# Residue replacements in a minibinder against a USP domain-containing protein

The target was a USP domain-containing protein from Fomitopsidaceae.

Target sequence: MAFNVYQADNTKLGKNITVPTSQGQVDYQLVGVIYYGGHHFTCRIITPDGHIWMNDGRTMGGKCEYDGKVKVSEIDRLKSLGSRNMTVAVYLRVL

Starting binder sequence: MSVLRILFKVETPDGEARPFEFDIDASSRRKSALRVVFALAEAAYEFDPEVRQDLANALQVILLVVADLPPSGSGSVERLREAAERVSRRS

The predicted pose of the binder on its target:
Amino acid sequence: MAFNVYQADNTKLGKNITVPTSQGQVDYQLVGVIYYGGHHFTCRIITPDGHIWMNDGRTMGGKCEYDGKVKVSEIDRLKSLGSRNMTVAVYLRVL
Amino acid sequence: MSVLRILFKVETPDGEARPFEFDIDASSRRKSALRVVFALAEAAYEFDPEVRQDLANALQVILLVVADLPPSGSGSVERLREAAERVSRRS
């Protein structure tokens, strides 16, 4: 598995991205987003079928809370979580 | 063989983005993922310790859940929930 992480304020968010390599094109699927604001990081985890889990380490420790399901047309919803904006996007290589 | 790669950019106080790239052996993904989490948190040394801990926690949650997914990527909601719960017990 391989990840490709982007800084949010300069990056289009996509459920799937394709990255050229010396061996050809490699596909990635969005699996996580990290948000920052007010001196605090939070995150979301996205499953292949579009379900979302949220974590706030200060209030939840390592526990996650279900945060609904996202459609492809709604992917831009993941650019923020409350007052915090996306700063890191985590992608998993699709084999 | 699955290789976990993280391309990560962290803006430093001087405005420079720093790329990080990690490979994780599929056979020991949980330990390798934790090492990646702490390495990234240390690279963000310019934040307050409390903020660095928040970043490390967020990365840990994502990477440990992903590291427990089956290689085929056919994991169910139940398996993802179980992985998230497992991470919760380890934090």

All structures and changes in binding were computed, not measured.

## Mutant 1

The binder was changed from L to Q at position 7 and S to F at position 88. The leucine had grazed target F3, and the serine had rested against target K63. Our calculations indicated that the pair disfavored complex formation, so the starting design remained the running best. No reliable pose emerged to explain why.

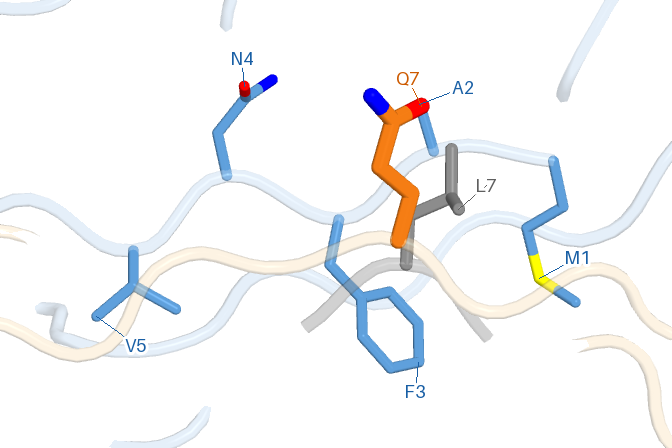
L to Q at position 7 near target F3, N4 and V5, with the old side chain gray, the new one orange and target residues blue. Here and below, any dashes link polar atoms that lie close in one sampled model; the discussion ignores those that don't recur across predictions.

## Mutant 2

The replacements were F to A at position 8, which had contacted target V88, and V to L at position 61, which had contacted target C43, I45 and N55. The predicted consequence for complex formation was negligible, and neither was kept. Binder A8 only brushed the target, and L61 lost target C43. The pose shifted, however, bringing binder K9 against target Y6, which may have compensated.

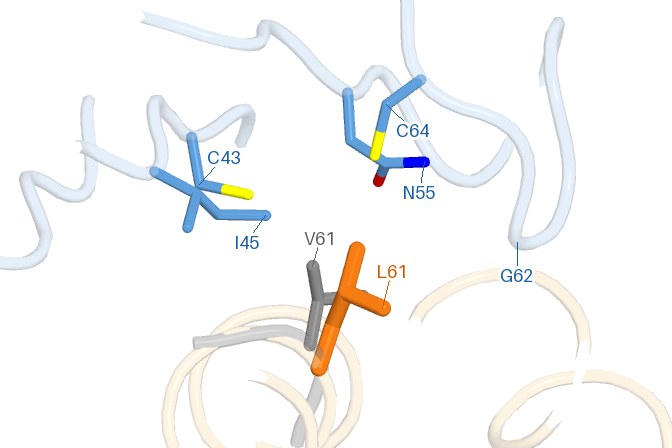
V to L at position 61, beside target C43, I45 and N55.

## Mutant 3

This mutant combined R to L at position 29, L to H at position 55 and A to E at position 58. Binder R29 had lacked a stable partner, whereas in helix 2, L55 had met target I34 and F41, and A58 target I34 and C43. The predicted strength of binding shrank sharply, and the mutant was discarded. Its pose was uncertain, but histidine and glutamate plausibly suited this largely hydrophobic patch poorly.

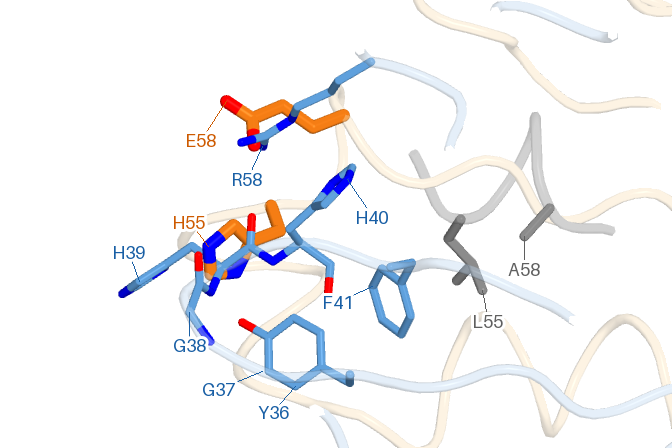
A to E at position 58 and L to H at position 55, overlaid on the earlier pose near target Y36, H40 and F41.

## Mutant 4

A to E at position 17, previously without lasting contact, accompanied A to N at position 58, which had faced target I34 and C43. The model reported improved binding, and this mutant became the running best. Binder N58 lay against target I34, F41, T42 and C43 and hydrogen-bonded to the backbones of F41 and C43, while binder E17 merely grazed target N10. Binder D54 gained a hydrogen bond to the target F41 backbone but lost its salt bridge with target R58. Asparagine's neutral amide, which can satisfy backbone groups without burying a charge, may have helped, although neither replacement was tested alone.

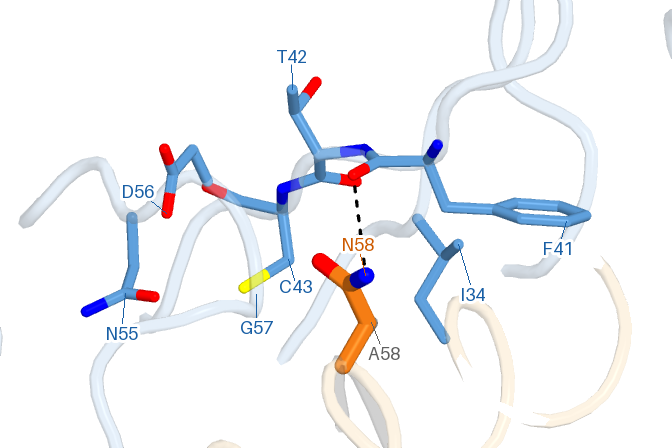
A to N at position 58, among target I34, F41, T42 and C43.

## Mutant 5

E to R at position 11 was paired with F to Y at position 47. The glutamate had hydrogen-bonded to target N4 and Y6, and the loop phenylalanine had touched target V5, Y36 and F41. Calculations indicated that these replacements disfavored the complex, and both were dropped. Binder R11 paired with the backbone of target T87, Y47 disengaged, and binder V10 and A43 left target F3. The overall shift in pose may have mattered more than either side chain.

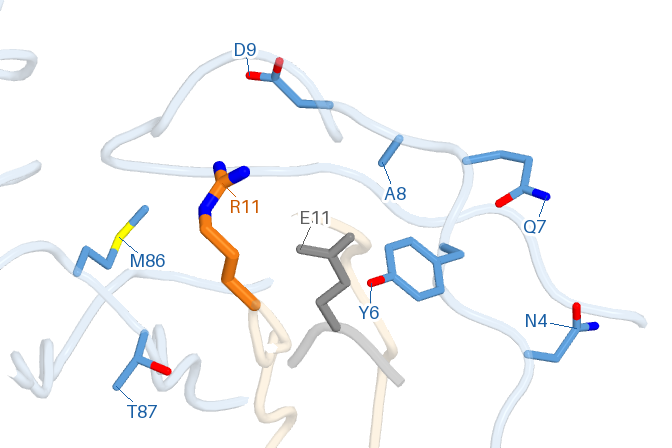
E to R at position 11, with target N4, Y6 and T87.

## Mutant 6

F to W at position 8, which had touched target V90, was combined with L to H at position 55, which had touched target I34 and F41. The computed consequence was a large loss in complex formation. No dependable pose was obtained, but this second rejected mutant carrying H55 suggested that the site preferred a nonpolar side chain.

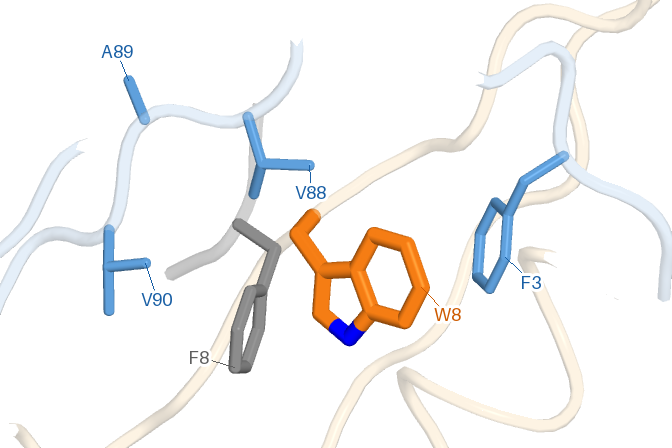
F to W at position 8, overlaid on the earlier pose near target V88 and V90.

## Mutant 7

The replacements were E to V at position 17, V to P at position 77 and S to L at position 88. The old residues had respectively grazed target N10, leaned on target H51 and W53, and brushed target M60 and G61. Predicted binding weakened, so the running best stood. Binder V17 made no lasting contact, P77 kept both partners, L88 reached target G62, and binder V61 lost target N55. Proline may have disturbed helix 3, though the contacts did not settle the cause.

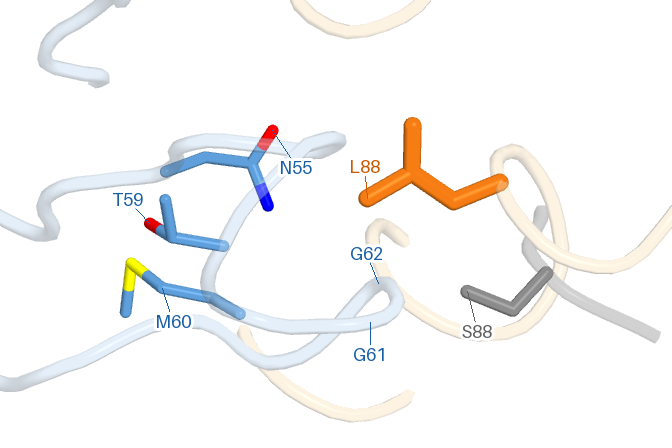
S to L at position 88, near target M60, G61 and G62.

## Mutant 8

F to V at position 8, beside target V90, accompanied D to Y at position 54, whose aspartate had hydrogen-bonded to target H40 and the F41 backbone. Model output showed severely impaired binding, and neither was retained. The mutant could not be placed reliably; a bulky ring probably could not reproduce the carboxylate's hydrogen bonds.

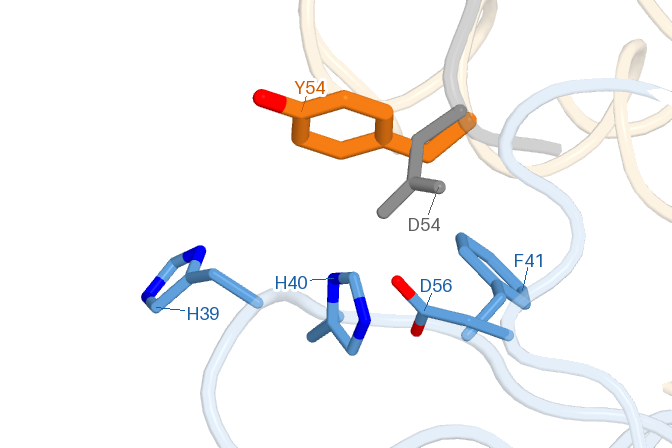
D to Y at position 54, beside target H39, H40 and F41.

## Mutant 9

This mutant carried E to Q at position 21, E to D at position 46 and L to P at position 55. The glutamates had hydrogen-bonded to target Y28 and the V5 backbone, respectively, and the leucine had covered target I34 and F41. Our calculations indicated that complex formation was strongly disfavored, and the set was rejected. No trustworthy pose resulted, but proline could have both distorted helix 2 and removed hydrophobic contact.

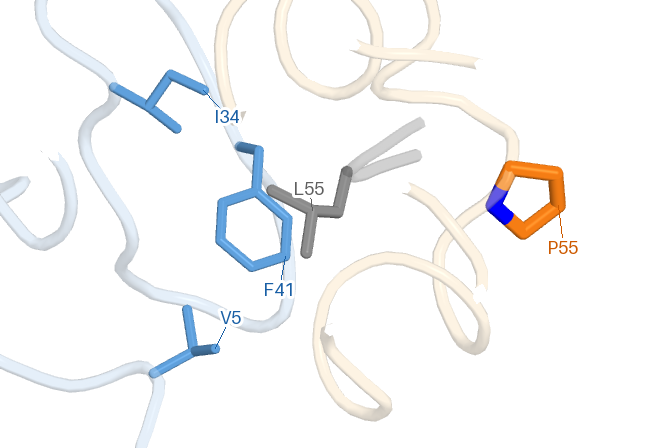
L to P at position 55, overlaid on the earlier pose near target I34 and F41.

## Mutant 10

I to F at position 6, E to I at position 21 and S to L at position 88 were introduced together. The old residues had respectively contacted target L92, hydrogen-bonded to target Y28, and grazed target M60 and G61. The predicted consequence was a gain in complex formation, making this the running best. Binder F6 spanned target V31, V90 and L92, binder I21 skimmed target N4 and Y28, and binder L88 met target G62. In the shifted pose, binder E11 paired with the backbone of target T87. Fuller coverage of the hydrophobic target strands was a plausible, though not isolated, cause.

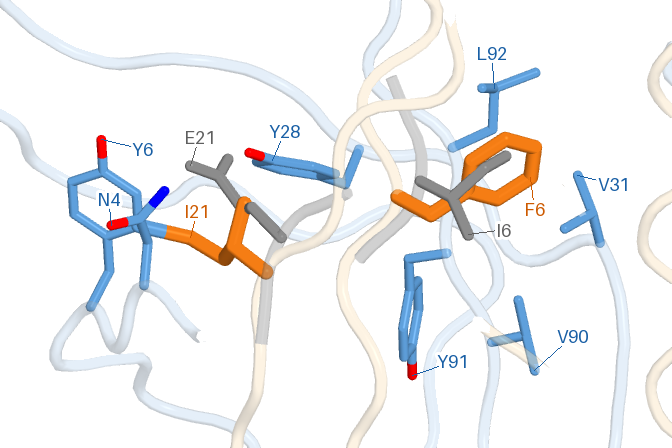
I to F at position 6 and E to I at position 21, with target Y28, V31, V90 and L92.

## Mutant 11

F to M at position 8, which had contacted target V88 and V90, was paired with L to K at position 55, which had contacted target I34 and F41. Predicted binding strength fell steeply, and the pair was dropped. The pose was unresolved, but burying lysine's charge against nonpolar residues was probably costly.

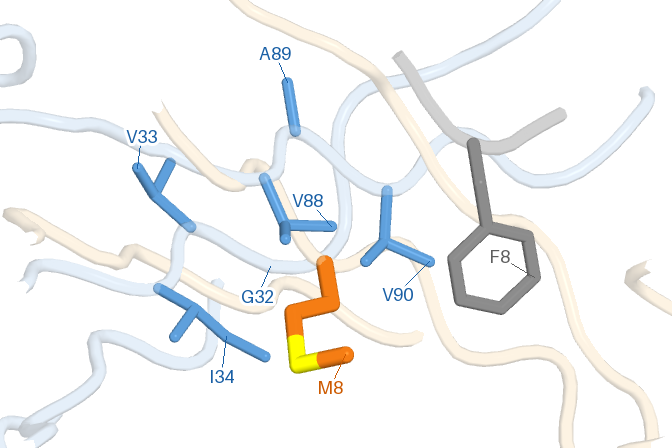
F to M at position 8, overlaid on the earlier pose near target V88 and V90.

## Mutant 12

Helix 2 received D to H at position 54 and I to E at position 62. The aspartate had hydrogen-bonded to target H40 and F41, and the isoleucine had nestled among target G32, I34, C43 and V90. The model returned greatly impaired binding, leaving the running best unchanged. Without a reliable pose, lost hydrogen bonds and a buried charge remained inferred explanations.

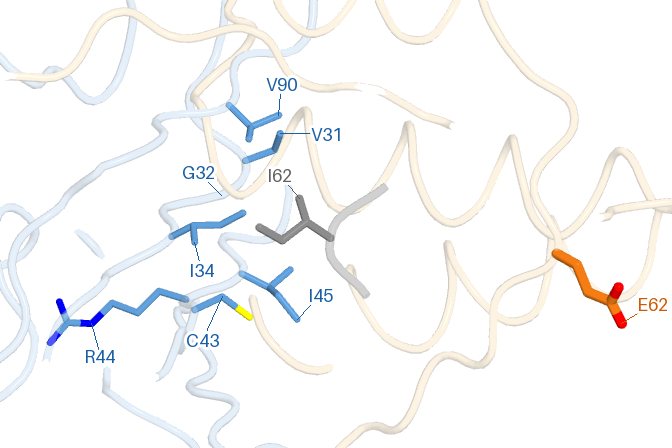
I to E at position 62, overlaid on the earlier pose near target G32, I34, C43 and V90.

## Mutant 13

The replacements were F to Y at position 8, F to D at position 22 and R to H at position 35. These sites had respectively touched target V88 and V90, target M1 and F3, and target M1. Calculations indicated that the combination disfavored the complex, and it was set aside. The pose shifted, binder Y8 kept only target V90, and binder D22 and H35 left the target's N-terminus. Reduced nonpolar contact may have been responsible.

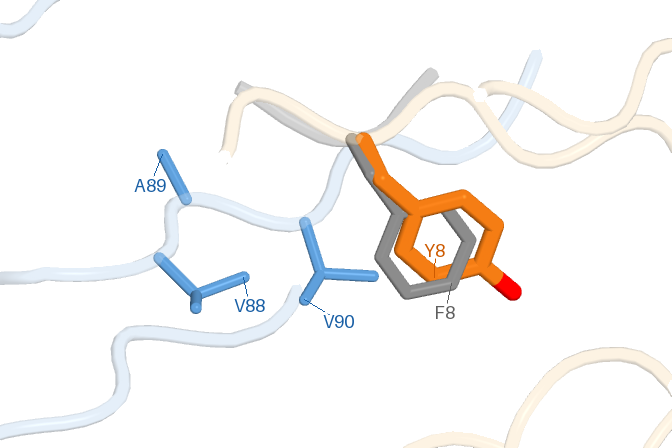
F to Y at position 8, beside target V88, A89 and V90.

## Mutant 14

F to Y at position 20, which had grazed target F3 and N4, accompanied F to Y at position 47, which had contacted target Y36 and F41. The computed effect on complex formation was minimal, and neither was adopted. Binder Y20 settled against target F3 while binder Y47 disengaged, so the changes may have offset each other.

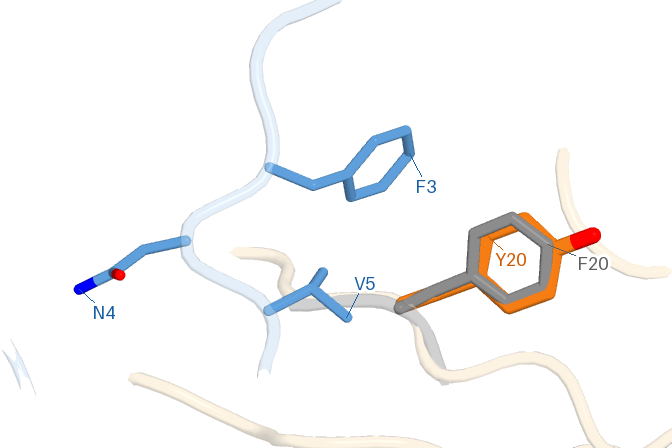
F to Y at position 20, near target F3, N4 and V5.

## Mutant 15

E to Q at position 17 was combined with L to A at position 63. The glutamate had lightly touched target N10 and T11, and the leucine had brushed target V90. Predicted binding strength dropped greatly, and the mutant was discarded. No dependable pose emerged, and such faint contacts did not explain the loss; binder L63 may have supported the fold.

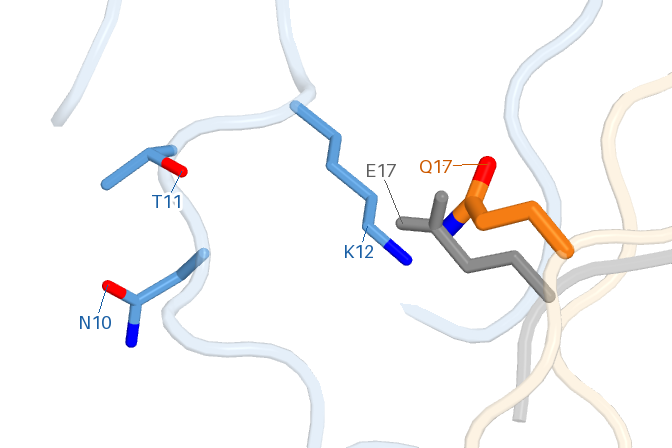
E to Q at position 17, near target N10, T11 and K12.

## Mutant 16

K to L at position 9 accompanied I to H at position 62. The lysine had hydrogen-bonded to the backbones of target N10 and A89, and the isoleucine had contacted target G32, I34, C43 and V90. Modelled binding was severely impaired, and both were rejected. Although the pose was uncertain, a second loss involving a polar residue at binder position 62 suggested a hydrophobic requirement there.

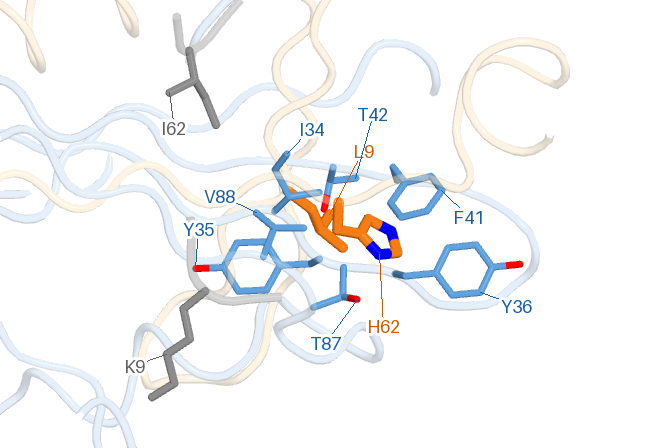
I to H at position 62 and K to L at position 9, overlaid on the earlier pose with target I34, F41 and V88.

## Mutant 17

The replacements were E to K at position 11, which had paired with target T87, and F to W at position 47, which had touched target Y36 and F41. Our calculations indicated that they were roughly neutral toward complex formation, and neither was kept. Binder W47 retained target F41, and binder K11 preserved the backbone pairing, which probably explained why charge reversal was tolerated.

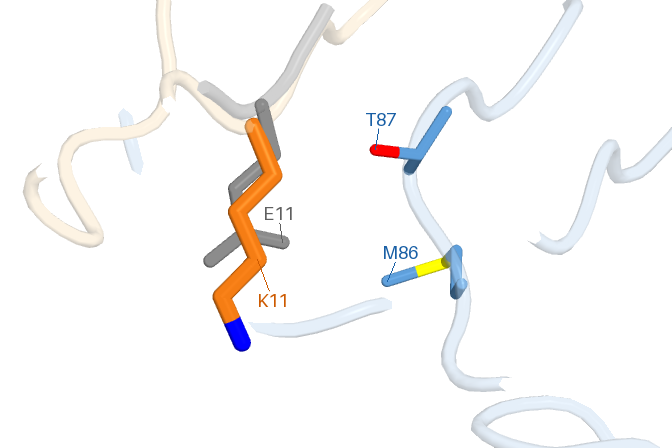
E to K at position 11, beside target M86 and T87.

## Mutant 18

P to S at position 19, which had rested on target V5, was combined with R to E at position 81, a helix 3 site without stable contact. The predicted consequence was a large gain in complex formation, and this mutant became the running best. Binder S19 kept target V5, while binder E81 lay against target G62, K63 and C64 and hydrogen-bonded to the C64 backbone. Binder A84 and L88 gained contacts with nearby target glycines, although binder N58 and I62 lost interactions with target C43. Glutamate may have suited the neighboring target lysine better than arginine did, but its contribution was not separated from the serine's.

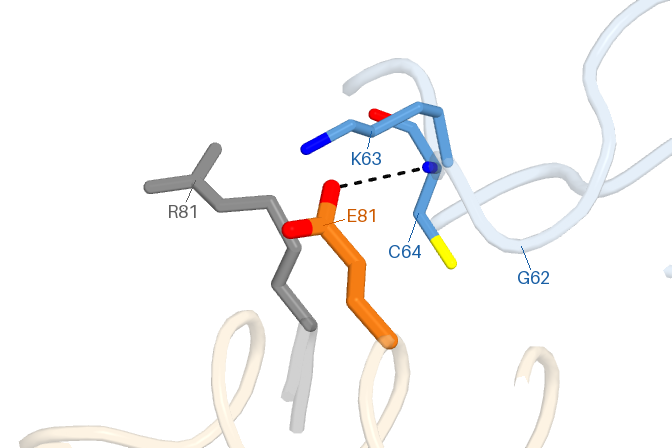
R to E at position 81, beside target G62, K63 and C64.

## The final design and the target's preferences

Mutant 18 was the best design overall, with predicted binding far better than at the start. It accumulated the replacements of mutants 4, 10 and 18.

Final binder sequence: MSVLRFLFKVETPDGEERSFIFDIDASSRRKSALRVVFALAEAAYEFDPEVRQDLANNLQVILLVVADLPPSGSGSVERLEEAAERVLRRS

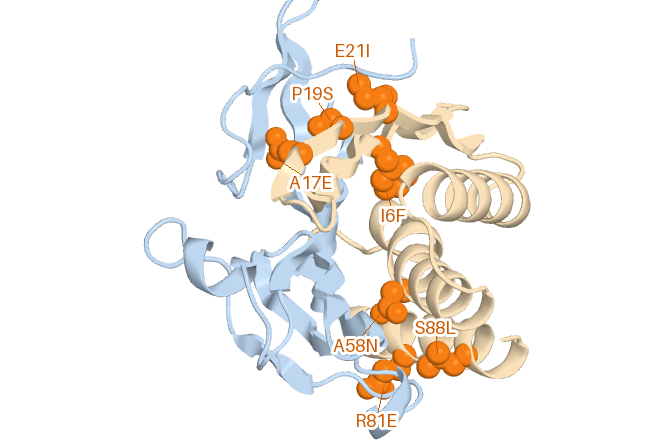
The final complex, with the target pale blue, the binder pale orange and side chains differing from the start as orange spheres.

The predictions favored a binder whose helix 2 placed nonpolar L55 and I62 on the patch formed by target I34, F41 and V90, with compact polar D54 and N58 hydrogen-bonding around target H40 and F41. Binder strand 1 paired with the target backbone from T87 to R93 and presented aromatic F6 to target V90 and L92. In helix 3, the favored design set acidic E81 beside target K63 and nonpolar L88 against target G57 and G61.

Binder positions 8, 11 and 47 tolerated change in some combinations. Although replacements were never tested singly, the predictions argued against polar or charged residues at binder positions 55 and 62, proline at 55, aromatic rings at 54 and, more tentatively, glutamate at 58 or a shortened side chain at 63.